# Mutating an antibody against the S1 motif of ribosomal protein bS1

Target, the S1 motif domain of Providencia sp. bS1: GDRVEGKIKSITDFGIFIGLEGGIDGLVHLSDISWNVAGEEAVREYKKGDEIAAVVLQVDAERERISLGVK

Starting antibody Fv: VH: QVQLVESGGGVVQPGRSLRLSCAASGFTFSDHFMHWIRQSPGKGLEWVAIISRDGDEKYYADSVKGRFTISRDNSKNTLYLQMNSLRAEDTAVYYCAKVGSSEEGNGLALAVWGQGTTVTVSS VL: DIQMTQSPSTLSTSVGDRVTITCRASQSVRNSLAWYQQKPGKAPKLLIYKASSLQSGVPSRFSGSGSGTEFTLTISSLQPDDFATYYCQQRYDWVTFGQGTKLEIK

Folding the sequences together gives this model.
Amino acid sequence: GDRVEGKIKSITDFGIFIGLEGGIDGLVHLSDISWNVAGEEAVREYKKGDEIAAVVLQVDAERERISLGVK
Amino acid sequence: QVQLVESGGGVVQPGRSLRLSCAASGFTFSDHFMHWIRQSPGKGLEWVAIISRDGDEKYYADSVKGRFTISRDNSKNTLYLQMNSLRAEDTAVYYCAKVGSSEEGNGLALAVWGQGTTVTVSS
Amino acid sequence: DIQMTQSPSTLSTSVGDRVTITCRASQSVRNSLAWYQQKPGKAPKLLIYKASSLQSGVPSRFSGSGSGTEFTLTISSLQPDDFATYYCQQRYDWVTFGQGTKLEIK
């Protein structure tokens, strides 16, 4: 539920990876960006390096990754 | 009709190189991320690499990182896989593929595949 | 990586049978799961996307269900054309395929 900010590191056809503090990556999956658009179309509005604010959905300590949402 | 056609496979010795091509037609190639997927008799289907629409971002499976390079030429509607330092475990059928679309509803699934091209690495 | 495990690895069955194939993910992939059919010498063919949505052109005897970590593909009445190998695949976090389930004639 916490809010985080970071820059977009990578854009893929399933989601966006965001660099967070401490070298941890956050993943915004496509289903957490858009309700009406699936696949690579949903990520067209984002560019690498963009600053983005997101909400923590889930923490995966084993993978050192945080699932994020933008809705 | 949307179509992907791979070529460039063959039989090579370990340590050698091959370059695969994937010719795209029937859609606007430059609008799409492209994937390479491979399939070996012992390991099944294995994702290999993805490239962004403009070619600026490339990501690889750990098993090929540092040895394979994905690239694209949007003016020729062609995807490439440069495979260096080939190993026996790279023996597989290599497919290029892309996801579907919002219009079709299958935009996260690999909806379009080529026929595959076979790479055999043996001494 | 998210590991995908299918069961059974091989299933001997007869035309007309109801067939169920299971796919289990090592962690939640929500509904970001697809099923593919593959015949020898051919590329995989998409059957089901988003766990339960039927791909256009695929017969209605195919259905998918599940979410999170456990998924099933069901063929309600097996036809001769359905003898093939079936793969599940997650798209939640990169790309991982199950090891496959081969349907064979009994």

Antibody residues are marked HC (heavy chain) or LC (light chain) and numbered sequentially along each chain; unmarked residues are the target's. The site spans a strand and loop (S10 to F14), nearby F17, H29, R63 and R65, and a helix bearing E40, V43 and R44.

All structures and binding effects are computed, not measured. Each candidate modifies the template, the best design so far.

## HC R53L and HC L108F

Problem: Do these mutations make the antibody stickier?

Solution: No, it is predicted to be about equally sticky. In CDR-H2, HC L53 still touches R44, shedding a like-charge pairing but also a hydrogen bond to the E40 backbone. In CDR-H3, HC F108 keeps L30 but loses F14. The template stays.

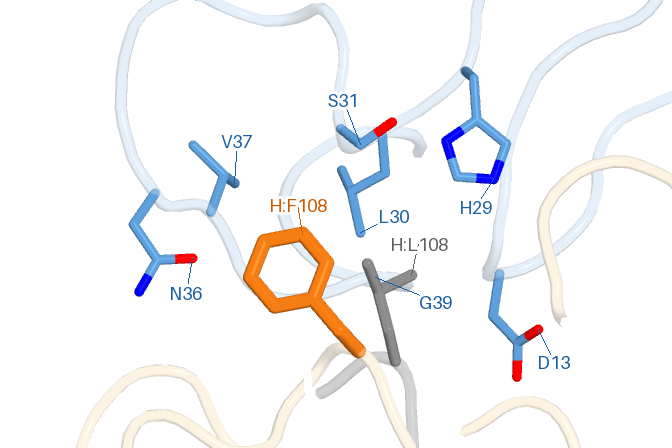
HC L108F near L30, with old side chains gray, new ones orange and target residues blue. Dashes in these pictures mark polar contacts in a single prediction; only those that persist from model to model count as bonds in the text.

## HC F33I and LC R91L

Problem: What is the expected outcome of this pair?

Solution: Probably greatly diminished binding, with no reliable pose. In the template, HC F33 (CDR-H1) lies against I11, T12, D13 and E40, while LC R91 (CDR-L3) forms a salt bridge with D13, which leucine cannot do.

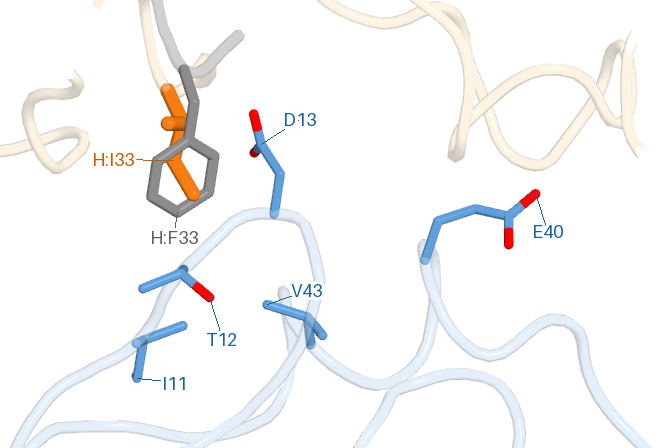
HC F33I near I11, T12, D13 and E40.

## HC V99H and LC R91N

Problem: Is binding gained or reduced with these mutations?

Solution: Sharply reduced, in the prediction, and the pose is uncertain. HC V99 (CDR-H3) normally touches E40. Short, neutral asparagine at LC 91 cannot supply the D13 salt bridge, though either mutation could be responsible.

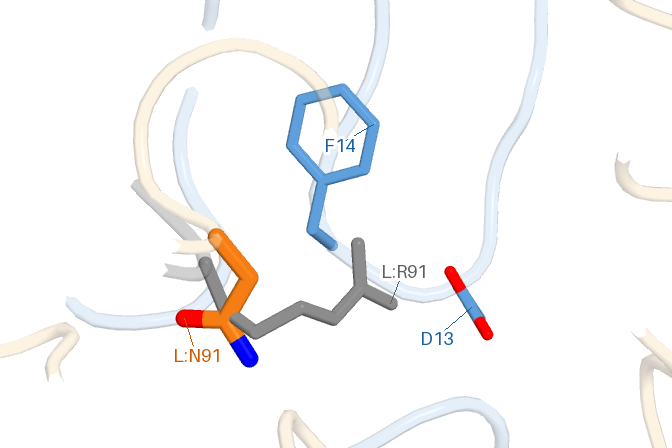
LC R91N near D13 and F14, overlaid on the earlier pose.

## LC Q27E and LC D93L

Problem: Is this pair likely to harm binding?

Solution: No, it is likely beneficial and becomes the template. LC D93 gives up salt bridges to R63 and R65, and LC E27 (CDR-L1), whose glutamine merely touched R63, takes over both. LC L93 trades L27 for F14 and F17. The pair apparently preserves charge pairing while adding hydrophobic contact.

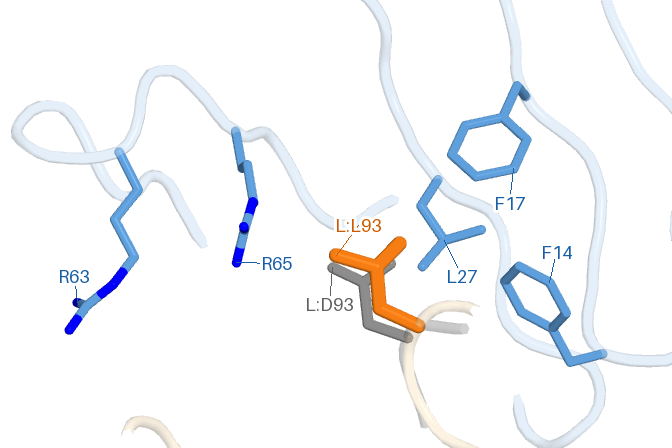
LC D93L among F14, F17, L27, R63 and R65.

## HC S102T and LC W94M

Problem: Is this pair a help, a hindrance or neither?

Solution: A predicted hindrance. In CDR-H3, HC T102 keeps serine's hydrogen bond to E41 and adds one to the A38 backbone, but loses V37. LC W94 covers T12, F14 and F17, whereas methionine reaches only F14, suggesting that the broad ring matters.

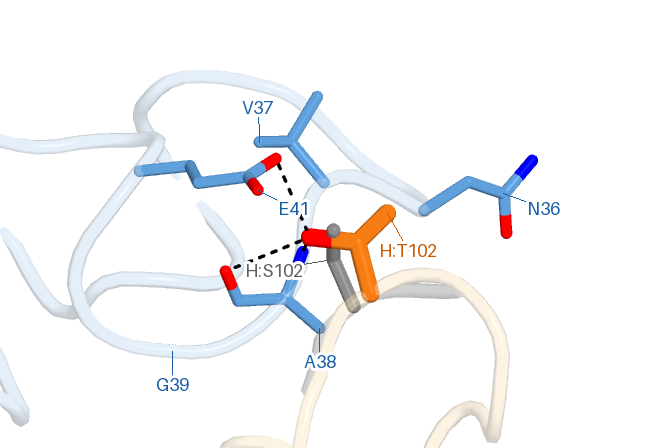
HC S102T near V37, A38 and E41.

## HC S102W and LC L93Y

Problem: Do these mutations undermine the template?

Solution: Yes, predicted binding falls. HC W102 leaves V37, A38 and E41 for E40, which HC F33 and HC V99 stop touching, perhaps through crowding. LC Y93 keeps F17 but exchanges F14 for R65.

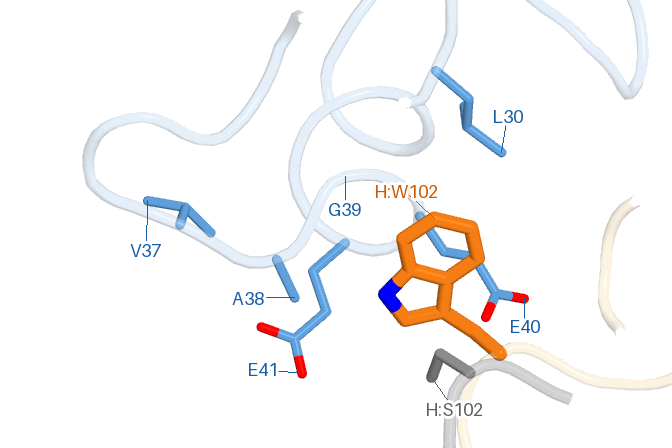
HC S102W near A38, E40 and E41.

## LC R91P and LC W94Y

Problem: Does this pair make the antibody stickier?

Solution: No, it is predicted to be far less sticky, with no dependable pose. Proline removes the charge facing D13 and may distort CDR-L3, while tyrosine offers T12, F14 and F17 a smaller ring.

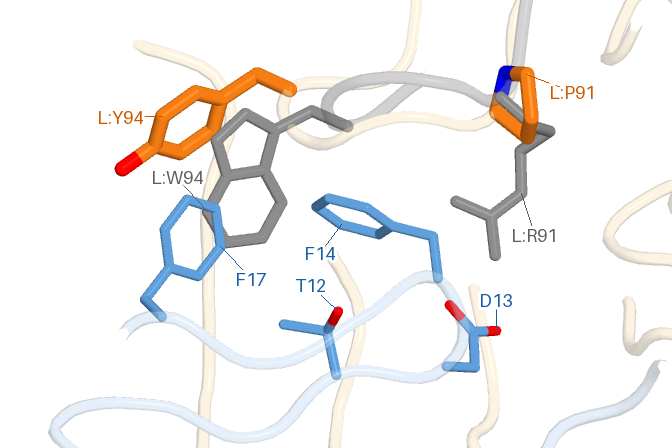
LC R91P and LC W94Y near D13, F14 and F17, overlaid on the earlier pose.

## HC R53L and HC S102F

Problem: What is the expected outcome of these mutations?

Solution: Probably diminished binding. HC L53 still touches R44. HC F102 turns to L30 and E40, while HC H32 and HC F33 lose their hydrogen bonds to E40. Since HC R53L appeared in a neutral candidate, the phenylalanine is the likelier cause.

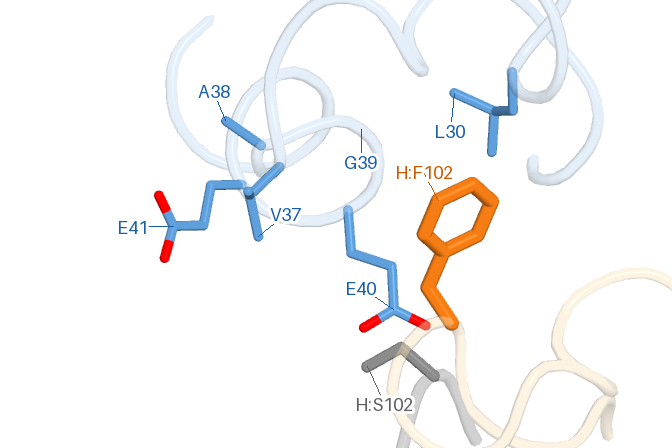
HC S102F near L30, E40 and E41.

## HC Y59F and LC R91T

Problem: Is binding gained or reduced with this pair?

Solution: Reduced, as modelled. HC F59 (CDR-H2) touches S10 and T12 but lacks the hydroxyl that bonded to S10. LC T91 loses the D13 salt bridge and only grazes F14 and H29. Both polar losses plausibly contribute.

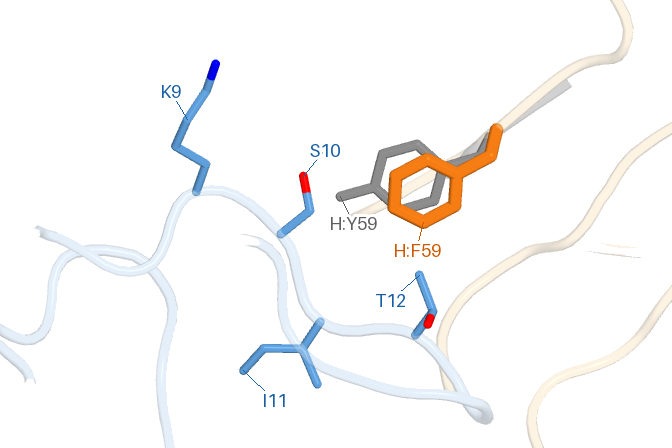
HC Y59F beside S10 and T12.

## HC S102R and LC W94V

Problem: Are these mutations likely to harm binding?

Solution: Yes, likely very harmful, and no convincing pose emerges. Valine is probably too small to cover T12, F14 and F17 as tryptophan does, and arginine puts bulk where serine fitted beside A38.

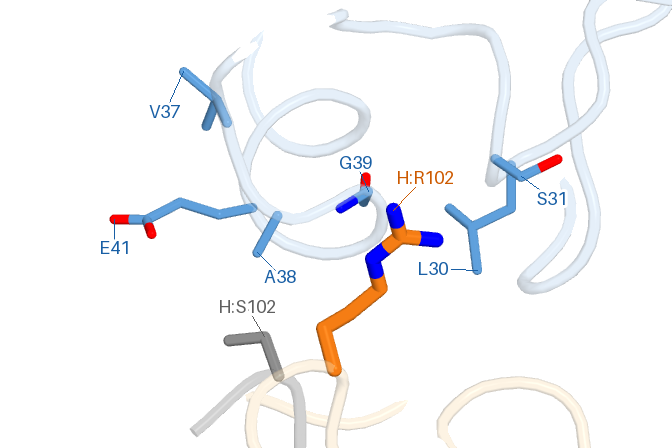
HC S102R near V37, A38 and E41.

## HC F33W and HC S102I

Problem: Is this pair a help, a hindrance or neither?

Solution: A hindrance to predicted binding. HC W33 keeps I11, T12 and D13 but loses E40 and V43. HC I102 shifts onto E40, and HC H32 and HC V99 lose it, echoing the other bulky hydrophobic replacements there.

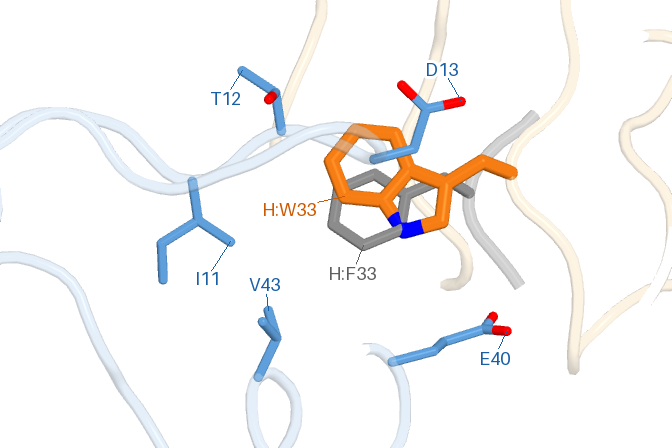
HC F33W near I11, D13, E40 and V43.

## HC H32S and HC E57M

Problem: Do these mutations undermine the template?

Solution: Yes, according to the prediction. HC M57 (CDR-H2) rests against S10, I11 and K48, which glutamate only brushed. However, HC S32 loses histidine's hydrogen bond to E40, and neighboring HC F33 releases E40 and V43. These losses seem to outweigh the gain.

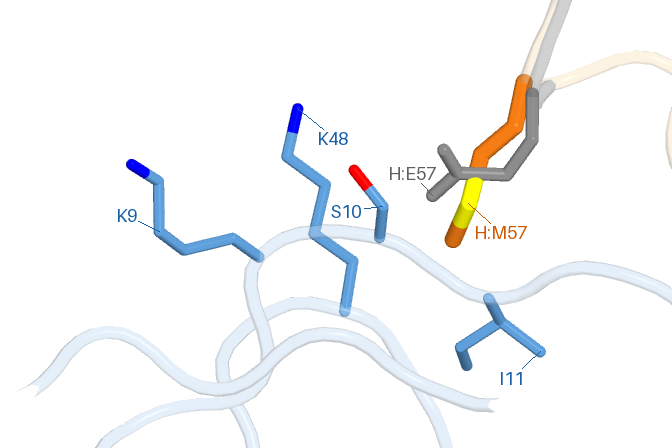
HC E57M near S10, I11 and K48.

## HC R53W and HC S102G

Problem: Does this pair make the antibody stickier?

Solution: Yes, it is predicted to be stickier and becomes the template. HC W53 lies against V43 and R44 without arginine's like charge. HC G102 makes no lasting contact, so serine's bond to E41 appears dispensable. Broader helix contact, less crowding or both could explain the gain.

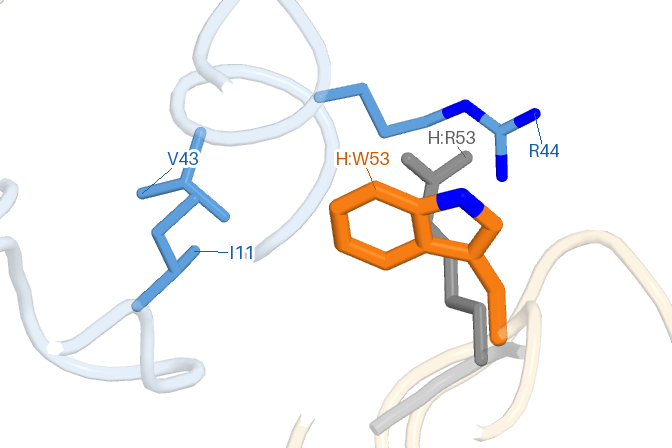
HC R53W near V43 and R44.

## LC S32D and LC V95S

Problem: What is the expected outcome of this pair?

Solution: Probably improved binding, and both mutations carry forward. LC S32 (CDR-L1) only skimmed H29, and its replacement has no persistent contact. Nor does either residue at LC 95 (CDR-L3). The contacts do not explain this result.

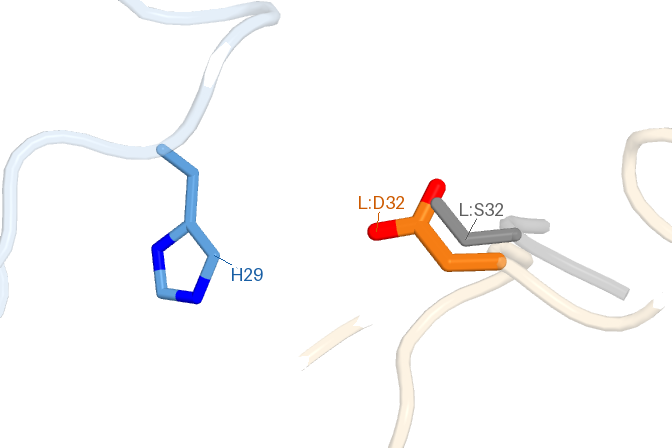
LC S32D near H29.

## LC E27Q and LC S95V

Problem: Is binding gained or reduced with these reversions?

Solution: Reduced, in the prediction. LC Q27 hydrogen-bonds to R63 but loses the salt bridges to R63 and R65, a plausible cause. LC 95 remains out of contact, though an indirect effect is possible.

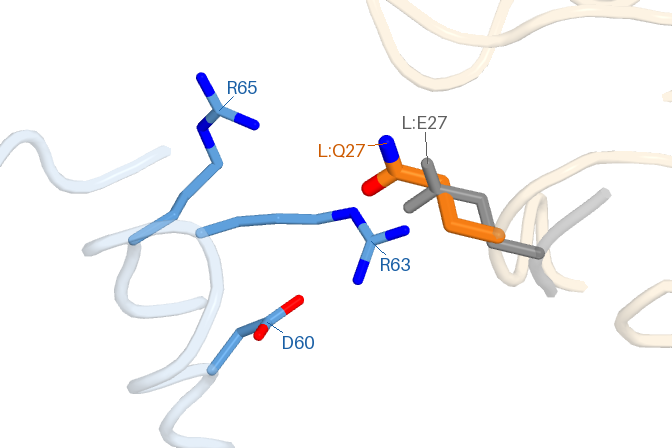
LC E27Q near R63 and R65.

## LC E27Q and LC L93D

Problem: Is this pair likely to harm binding?

Solution: Yes, likely harmful. The salt bridges to R63 and R65 pass from LC 27 back to LC D93, and leucine's contacts with F14 and F17 vanish. This supports supplying charge from LC 27 and keeping LC 93 hydrophobic.

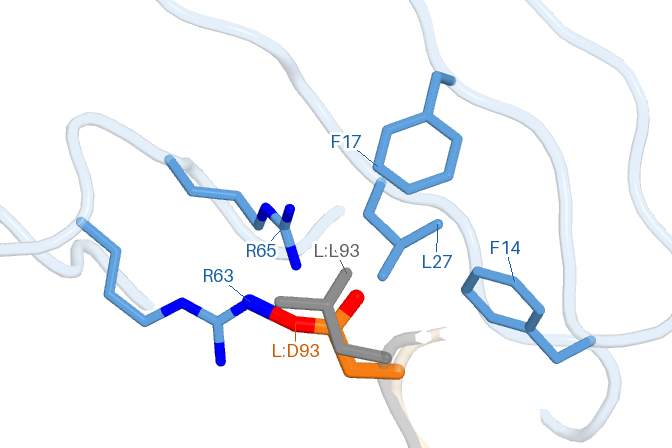
LC L93D among F14, F17, R63 and R65.

## HC Y59E and LC L93P

Problem: Is this pair a help, a hindrance or neither?

Solution: An expected hindrance. HC E59 loses tyrosine's contacts with S10 and T12 and its hydrogen bond to the I11 backbone. LC P93 retains F14 and F17 and adds R65, but the salt bridges from LC E27 to R65 and LC R30 to D32 break, possibly because proline reshapes the loop.

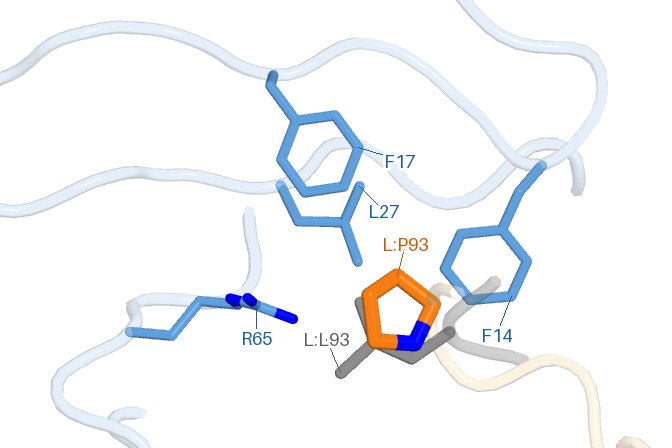
LC L93P near F14, F17 and R65.

## HC D31F and HC F33T

Problem: Do these mutations undermine the template?

Solution: Yes, predicted binding drops steeply and no pose is trustworthy. Phenylalanine cannot form the salt bridge that HC D31 (CDR-H1) makes with R44. Threonine is probably too small to span I11, T12, D13, E40 and V43 as HC F33 does.

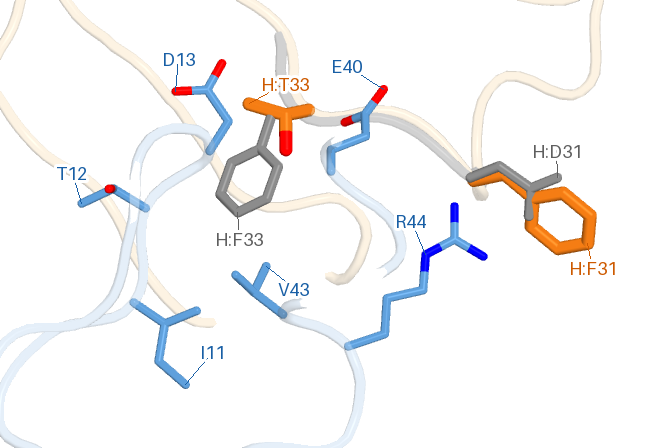
HC D31F and HC F33T near D13, E40 and R44, overlaid on the earlier pose.

## The resulting design

The best design carries HC R53W, HC S102G, LC Q27E, LC S32D, LC D93L and LC V95S. Its predicted binding is far better than the starting antibody's, with moderate confidence in the interface.

Final sequence: VH: QVQLVESGGGVVQPGRSLRLSCAASGFTFSDHFMHWIRQSPGKGLEWVAIISWDGDEKYYADSVKGRFTISRDNSKNTLYLQMNSLRAEDTAVYYCAKVGSGEEGNGLALAVWGQGTTVTVSS VL: DIQMTQSPSTLSTSVGDRVTITCRASESVRNDLAWYQQKPGKAPKLLIYKASSLQSGVPSRFSGSGSGTEFTLTISSLQPDDFATYYCQQRYLWSTFGQGTKLEIK

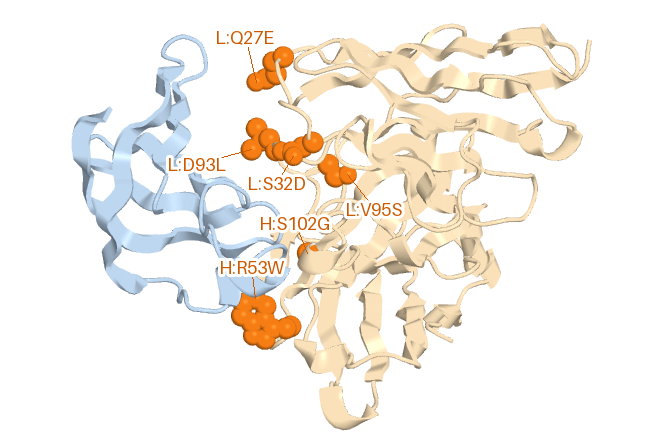
The final complex, with the target pale blue, the antibody pale orange and changed side chains as orange spheres.

## What this target wants

Mutations came in pairs, so individual roles are inferred. The predictions favor complementary charges: LC R91 for D13, LC E27 for R63 and R65, HC D31 for R44 and LC R30 for D32. They also favor HC H32 hydrogen-bonding to E40.

For packing, they favor LC L93 and LC W94 over F14 and F17, HC F33 between the I11 to D13 stretch and the helix, HC W53 against V43 and R44, and HC Y59 along S10 to T12.

The predictions argue against removing the arginine at LC 91, shrinking LC W94, replacing HC F33 or HC Y59, and putting anything larger than serine at HC 102, where bulk may disturb the CDR-H1 hold on E40.